Student: What is the most distinctive residue at this site?

Tutor: A phenylalanine on one of the target's strands, which both a strand and the helix of the starting binder lean against. The target is the thiosulfate oxidation carrier protein SoxY from Methylomarinum, and the design is a 67-residue minibinder. All structures and binding effects here are computed, not measured, and may be mistaken.

Student: The target sequence is: MDNTRRQFLHKTASLSAFTVFAISGLITPDRVHAQWRKHHFADASFEQILRRLFKNREIVDSDQISIKAPKTAENGATVPITINSSLDGIDKLYLLVEKNPAPLSAIFTLSPSVDVYVKARIKMAESCDVVVIAASGKHLYRARRSINVTTGGCGG

The starting binder is: QDDWIIYVVVRFKNGYEFALEFNKDGKREYLKVYELASGKKLSEKERKKLEKEFLEVIKEFIEFLLQ

Predicted starting complex, target first:
Amino acid sequence: MDNTRRQFLHKTASLSAFTVFAISGLITPDRVHAQWRKHHFADASFEQILRRLFKNREIVDSDQISIKAPKTAENGATVPITINSSLDGIDKLYLLVEKNPAPLSAIFTLSPSVDVYVKARIKMAESCDVVVIAASGKHLYRARRSINVTTGGCGG
Amino acid sequence: QDDWIIYVVVRFKNGYEFALEFNKDGKREYLKVYELASGKKLSEKERKKLEKEFLEVIKEFIEFLLQ
């Protein structure tokens, strides 16, 4: 028997799309859009992204990172992923989709008061592995999960 | 016109979850806060502190998503 109670708290609309954009602190629209589109995400392979992020650092497979996701996602435009881990000292989670045109989907920088537990909906262009890399100081841990996608989500 | 949604949830060690959900169509924008069934409620001061931490955790996800 599950008695889940949810309470929605309404907040003044300070988190509009423009607010999220301004929080980035980076965005001059013309130059930033040109840089983002030109070379970095459409042309980079999964292996190139790993080298850019981690260079020669060793990445160790770990069964202490859990990736919860459906075996098959009907809509690749909105694939539900839950990441959690019991590993100590995790301060970053990298979320990658192996065959996306831009494989790096997220970086979550975790404060000490946050559980290693994140849910997100991501885009998958086609069936492939979702790869999570968790950083604890100098240590890098990896887990992966294969997901089938019926309708690809990166077509725009 | 594309319909899309931003959806991300982060759980705090005190059992609270914060979620950001955004819909492009219709320009509706909101932040949902989910209270777990714990019997404990946050003060406004505590909630604002956790909200700020939540936004810092998700900012790079949002940046990559909007690229």
């Amino acid at each position: 028997m599950d008695n889940t109670r949810r309470q929605f708290l309404h907040k003044t609309a300070s988190l509009s799309a423009f607010t999220v954009f301004a929080i980035s602190g980076l965005i001059t629209p013309d130059r930033v859009h040109a840089q983002w589109r030109k070379h970095h995400f459409a042309d980079a392979s999964f292996e190139q992204i790993l080298r850019r992020l981690f260079k020669n650092r060793e990445i160790v497979d770990s069964d202490q990172i859990s990736i919860k996701a459906p075996k098959t996602a009907e809509n690749g435009a909105t694939v539900p992923i839950t990441i959690n881990s019991s590993l100590d000292g995790i301060d970053k989670l990298y979320l990658l989709v192996e065959k996306n045109p831009a494989p790096l989907s997220a970086i979550f920088t975790l404060s000490p008061s946050v559980d290693v537990y994140v849910k997100a909906r991501i885009k998958m262009a086609e069936s492939c592995d979702v790869v999570v890399i968790a950083a604890s100081g100098k240590h890098l841990y990896r887990a992966r999960r294969s997901i089938n996608v019926t309708t690809g989500g990166c077509g725009g | 016109q594309d319909d899309w949604i931003i959806y991300v949830v982060v759980r705090f060690k005190n059992g609270y979850e914060f979620a950001l959900e955004f819909n492009k169509d219709g320009k509706r924008e909101y932040l949902k806060v989910y209270e777990l069934a714990s019997g404990k409620k946050l003060s406004e001061k505590e909630r604002k502190k956790l909200e700020k931490e939540f936004l810092e955790v998700i900012k790079e996800f949002i940046e990559f998503l909007l690229q």

How do they fit together?

Tutor: That phenylalanine is the target's Phe108. The binder's first strand pairs with the target's backbone between Ser113 and Arg121, while its helix lies over Phe108 and reaches Phe41. Each variant is made from the running best and compared with it.

Student: Are E53Y, F61M and Q67S together bad news for binding?

Tutor: Yes, predicted binding suffers badly, and the binder docks differently. Its helix residue Glu53 hydrogen-bonds to the target's Ser111 and Ser113, whereas tyrosine keeps only Ser113. Its Phe61 rests on Ala106, Phe108 and Ala120, but methionine meets Thr109 instead. Position 67 makes no lasting contact either way. This variant cannot apportion the blame.

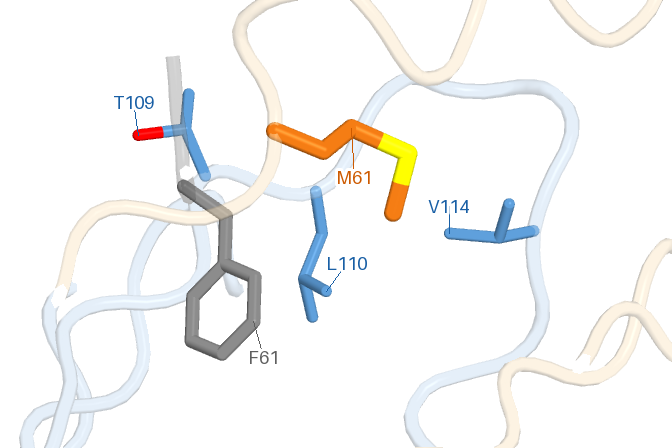
F61M near Thr109, Leu110 and Val114, with the old binder laid onto the new pose, the old side chain gray, the new one orange and target residues blue. Each close-up shows one of several predicted models, with close polar atoms joined by dashes; the discussion ignores those that don't recur across predictions.

Student: If R11K went into the binder, would the complex be more or less stable?

Tutor: Less stable, by prediction. On the first strand, Arg11 forms a salt bridge with the target's Asp115. Lysine keeps the charge but loses that bridge and the backbone bond to Tyr117, and the binder shifts. Arginine's longer reach and flat tip probably fit here better.

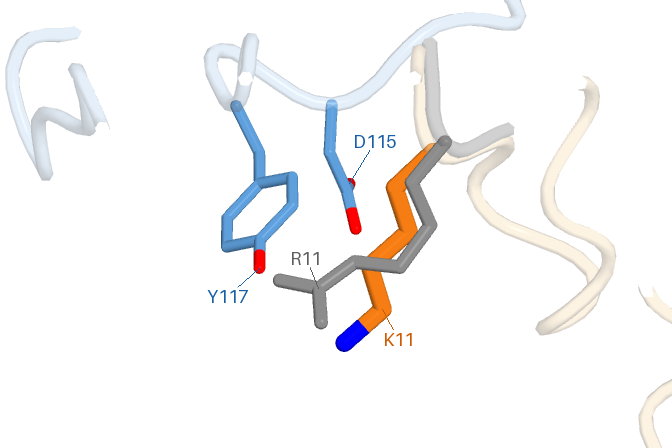
R11K beside Asp115 and Tyr117, with the old binder laid onto the new pose.

Student: Would K32R, E51K and F61Y be worth keeping for binding?

Tutor: Not especially; predicted binding barely changes, so the starting design stays. Tyr61 preserves phenylalanine's contacts and adds a hydrogen bond to the backbone of the target's Arg121, suggesting room for a hydroxyl. The binder's Arg32 and Lys51 only graze the target.

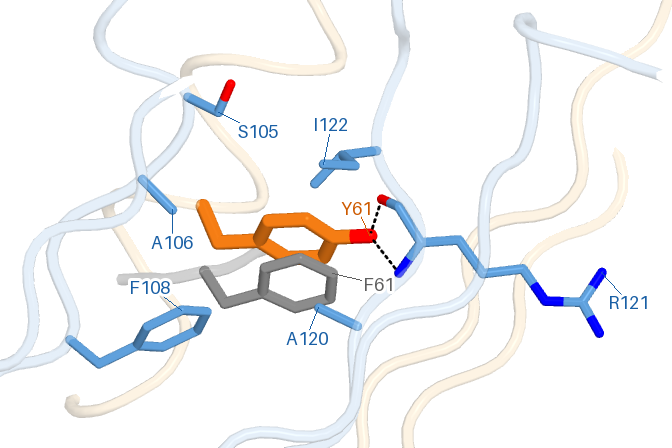
F61Y among Ala106, Phe108, Ala120 and Arg121.

Student: Is the variant with A37V, R47D and E60P expected to keep, gain or lose binding?

Tutor: Likely to lose a great deal. The binder's positions 37 and 47 have little or no target contact, and Pro60 still touches the target's Ile107, as glutamate does. The contacts explain little. Proline lacks the backbone hydrogen a helix needs and may distort this one, though it is not tested alone.

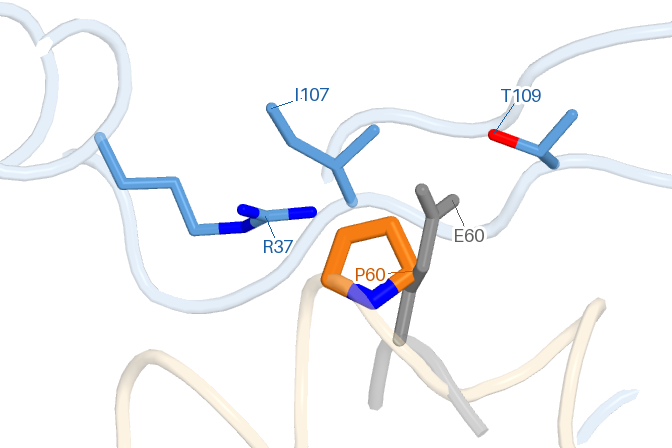
E60P near Arg37, Ile107 and Thr109.

Student: Is E53Y by itself bad news?

Tutor: Yes, predicted binding falls sharply. The variant has no reliable docked position, so its contacts cannot be read. Glutamate's carboxylate can accept hydrogen bonds from both Ser111 and Ser113 on the target's loop, and a bulky ring is presumably a poor substitute.

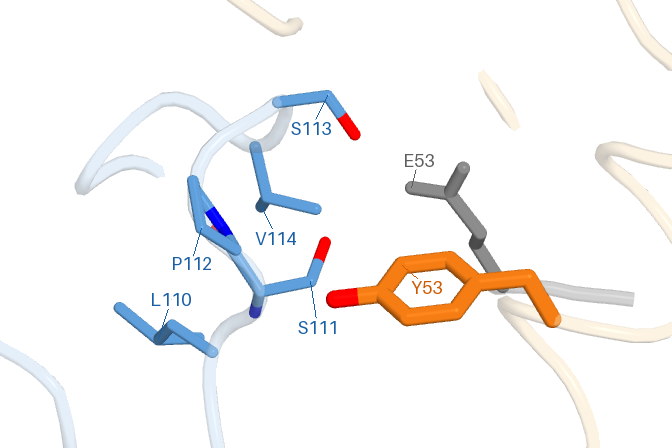
E53Y near Ser111, Pro112 and Ser113, with the variant laid onto the earlier design's pose.

Student: With E17W, E35S and E51Y, would the complex be more or less stable?

Tutor: Less stable in the model. On the binder's second strand, Trp17 presses against the target's Tyr117, which glutamate only brushes. Ser35 and Tyr51 find no steady partner. The binder moves and its Arg11 loses the backbone bond to Tyr117, so the new ring contact may come at the expense of strand pairing.

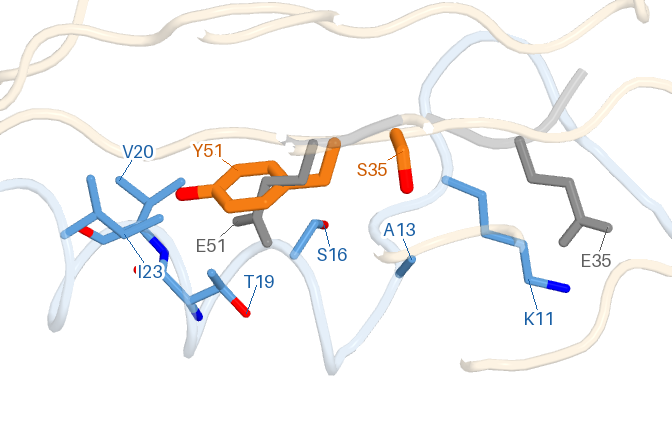
E51Y and E35S with Lys11, Ser16, Thr19 and Ile23, the old binder laid onto the new pose.

Student: If F64V were adopted, would it be worth keeping?

Tutor: Not especially; computed binding is about the same, and it is left out. Near the end of the binder's helix, Phe64 covers the target's Phe41, Leu104 and Ser105. Valine retains only Phe41, so a large ring seems dispensable here.

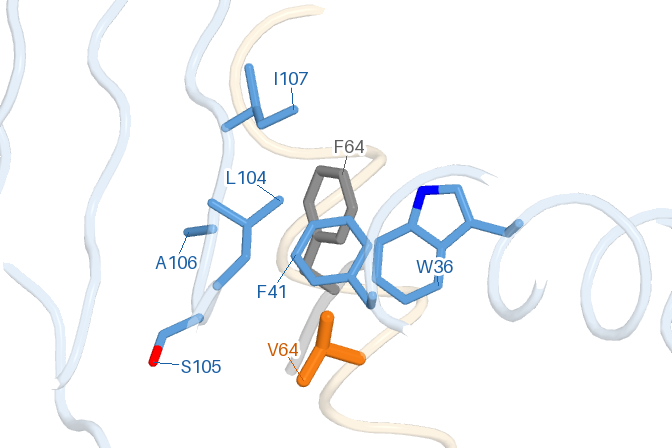
F64V facing Phe41, Leu104 and Ser105.

Student: Should K13D keep, gain or lose binding?

Tutor: It is predicted to lose heavily. In the loop after the binder's first strand, Lys13 hydrogen-bonds to the backbone of the target's Pro112 and lies along Ser113, Val114 and Asp115. Aspartate holds on to Ser113 alone. It is probably too short, and its charge may be repelled by Asp115.

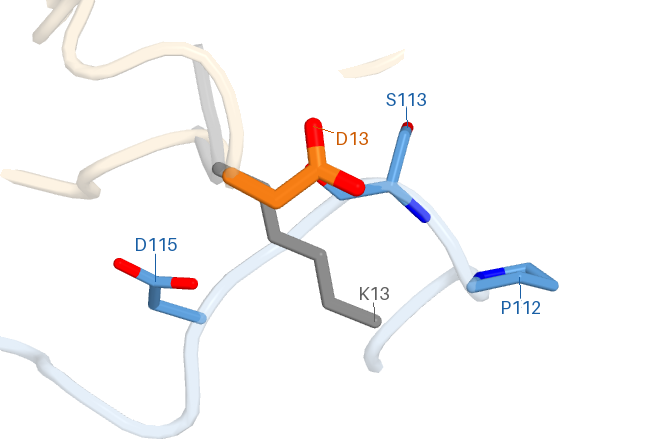
K13D by Pro112, Ser113 and Asp115, with the old binder laid onto the new pose.

Student: Is V57I bad news for binding?

Tutor: No, good news: predicted binding rises, and this becomes the running best. The helix residue Val57 sits against the target's Phe108 and Leu110. Isoleucine keeps both and also reaches Val114, so its extra carbon probably fills spare room in this hydrophobic patch.

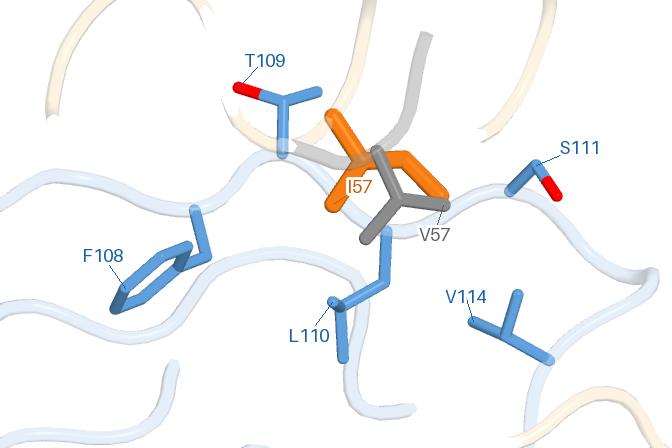
V57I against Phe108, Leu110 and Val114.

Student: Would adding K13E, E35R and F64L make the complex more or less stable?

Tutor: Much less stable, the prediction says. The binder's Glu13 loses lysine's bond to Pro112 and its contact with Asp115. Arg35 merely skims the target's Gln7 and Phe8. Leu64 touches Ser105, whereas Phe64 in the running best meets Arg37, Lys38 and Phe41. Given K13D, the acid at 13 is the main suspect, though it is not isolated.

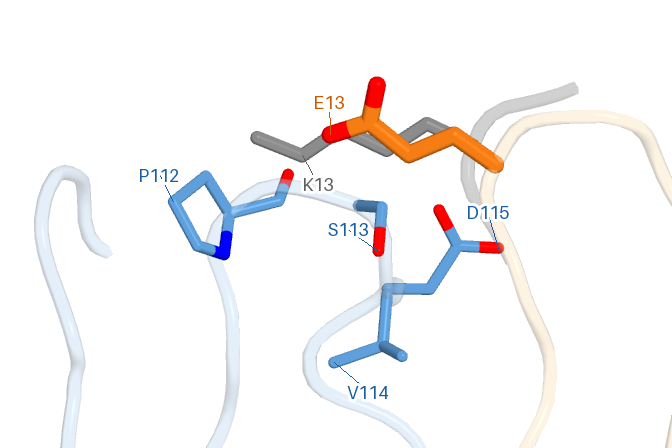
K13E beside Pro112, Ser113, Val114 and Asp115.

Student: Would E29V be worth adopting?

Tutor: Not on its own; predicted binding hardly moves. On the binder's third strand, Glu29 touches the target's Leu15 and Ser16 and hydrogen-bonds to the Ser16 backbone. Valine trades these for a nonpolar contact with Ala17, apparently an even exchange.

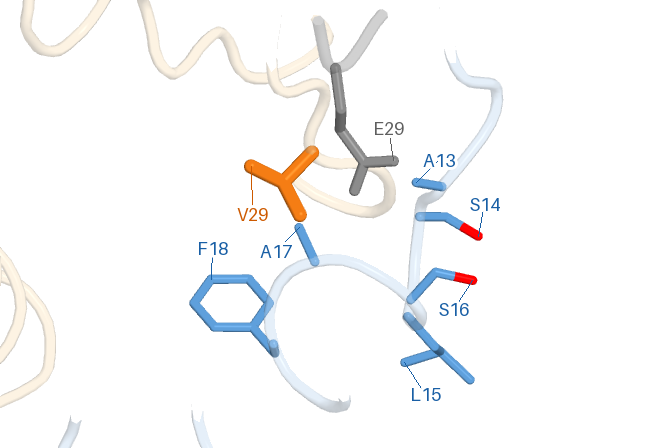
E29V near Leu15, Ser16 and Ala17.

Student: What is expected of Y7F, Y30F and F64W: kept, gained or lost binding?

Tutor: A large predicted loss. The binder's Phe7 still pairs with the target's Arg121 but leaves Ala120, Phe30 gives up a faint contact with His10, and Trp64 retains only Phe41. The binder shifts, taking its Ile57 off Phe108 and its Phe61 off Ala120. Tryptophan's bulk might pry the helix away, but the lost hydroxyls could matter too.

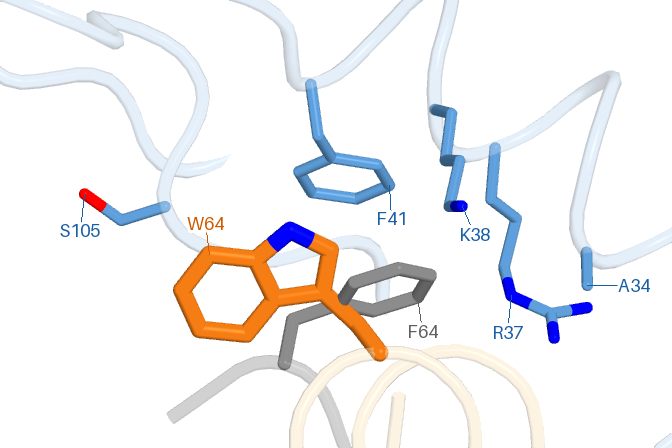
F64W near Arg37, Lys38 and Phe41.

Student: Is L65Q bad news?

Tutor: No, the prediction is neutral, and the running best stands. At the helix's end, Leu65 leans on the target's Lys123, while glutamine only brushes it and nearby residues. The binder's third strand gains backbone bonds to Gln7 and Leu9, without net benefit. Position 65 seems to tolerate a polar side chain.

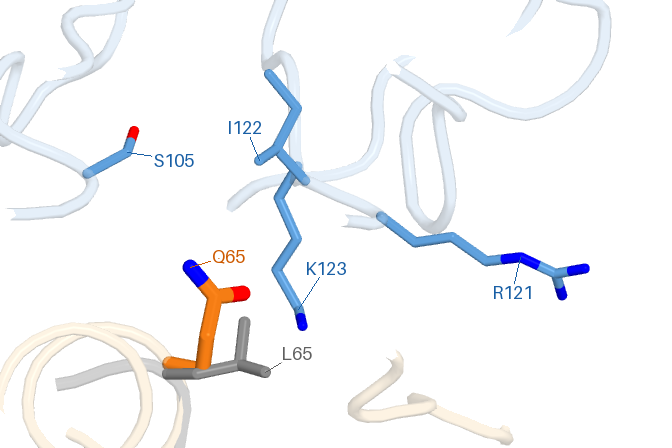
L65Q near Ser105, Arg121, Ile122 and Lys123.

Student: If D2Y, D3L and L31N went in, would the complex be more or less stable?

Tutor: About equally stable, as modelled, so they are not kept. Near the binder's N-terminus, Asp2 has a salt bridge to the target's Arg121. Tyrosine instead hydrogen-bonds to Lys123 and the Cys154 backbone and lies along the target's tail. Leu3 and Asn31 contribute little contact. Meanwhile the binder's Phe61 loses Ala120, so gains at the edge may be offset at the centre.

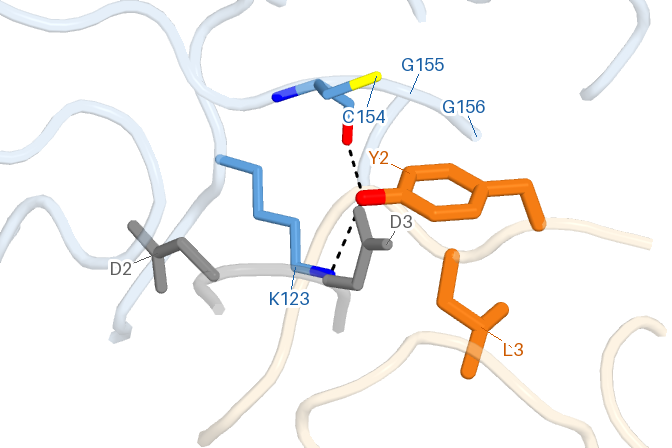
D2Y and D3L near Lys123, Cys154, Gly155 and Gly156, with the old binder laid onto the new pose.

Student: Would V9S, E29V and F64L be worth keeping together?

Tutor: Yes, predicted binding improves, and all three enter the running best. The binder's Ser9 keeps the backbone bond to the target's Lys119 but gives up valine's side-chain contact. Val29 now meets Val20. Leu64 leaves Arg37 and Lys38 to nestle among Phe41, Leu104, Ser105 and Ala106, a mostly nonpolar patch that plausibly suits it. Still, E29V alone is neutral and F64L also appears in a losing variant, so no single mutation earns the credit.

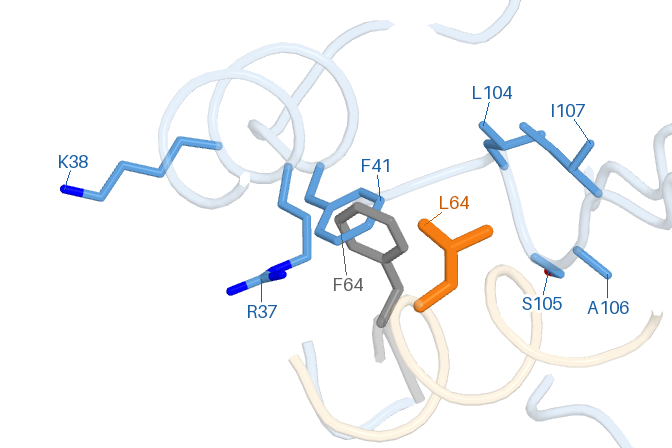
F64L among Phe41, Leu104, Ser105 and Ala106.

Student: Is the variant with S9G, E63Q and L64F expected to keep, gain or lose binding?

Tutor: Likely to lose it. The binder's Gln63 forfeits glutamate's salt bridge to the target's Arg37 and its contact with Ile27, and Phe64 misses Phe41. Gly9 still bonds to Lys119, but its flexibility may loosen the strand, where Arg11 loses its backbone bond to Tyr117. Any of these could contribute.

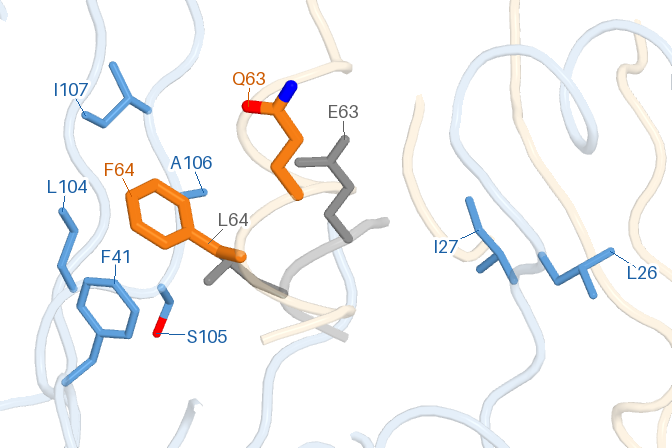
L64F and E63Q near Ile27, Phe41, Leu104 and Ala106.

Student: Which design comes out best overall?

Tutor: The one carrying V9S, E29V, V57I and F64L. It is predicted to bind far better than the start, with a confidently modelled interface.

Its sequence is: QDDWIIYVSVRFKNGYEFALEFNKDGKRVYLKVYELASGKKLSEKERKKLEKEFLEIIKEFIELLLQ

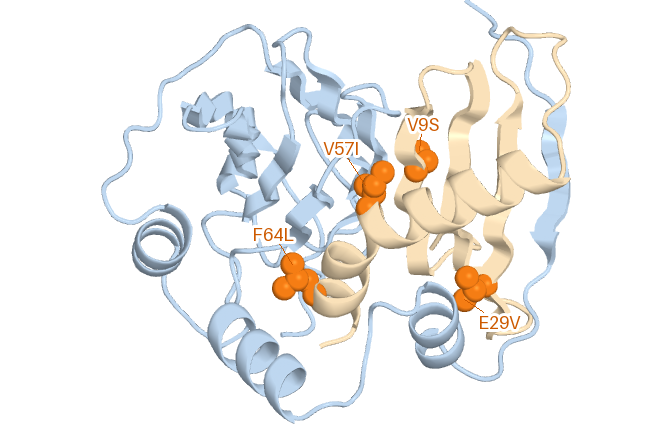
The whole final complex, with the target pale blue, the binder pale orange and the side chains that differ from the start as orange spheres.

Student: So what does this target want from a binder?

Tutor: The predictions favor a strand that pairs with the target's backbone from Ser113 to Arg121, with arginine at binder position 11 beside Tyr117 and lysine at 13 reaching Pro112. On the helix, they favor glutamate at 53 for the target's two serines, isoleucine at 57 and an aromatic ring at 61 over Phe108. Leucine at 64 against Phe41, glutamate at 63 facing Arg37 and serine at 9 belong to the best design, but their individual worth is less certain. Positions 29 and 65 appear tolerant.

The predictions argue against aspartate at 13, tyrosine at 53 and lysine at 11. Glutamate at 13, proline at 60, tryptophan at 64 and glycine at 9 are suspect, though seen only alongside other mutations. Extra contacts at the edges bring no predicted gain here when the strand pairing or the helix's central contacts slip.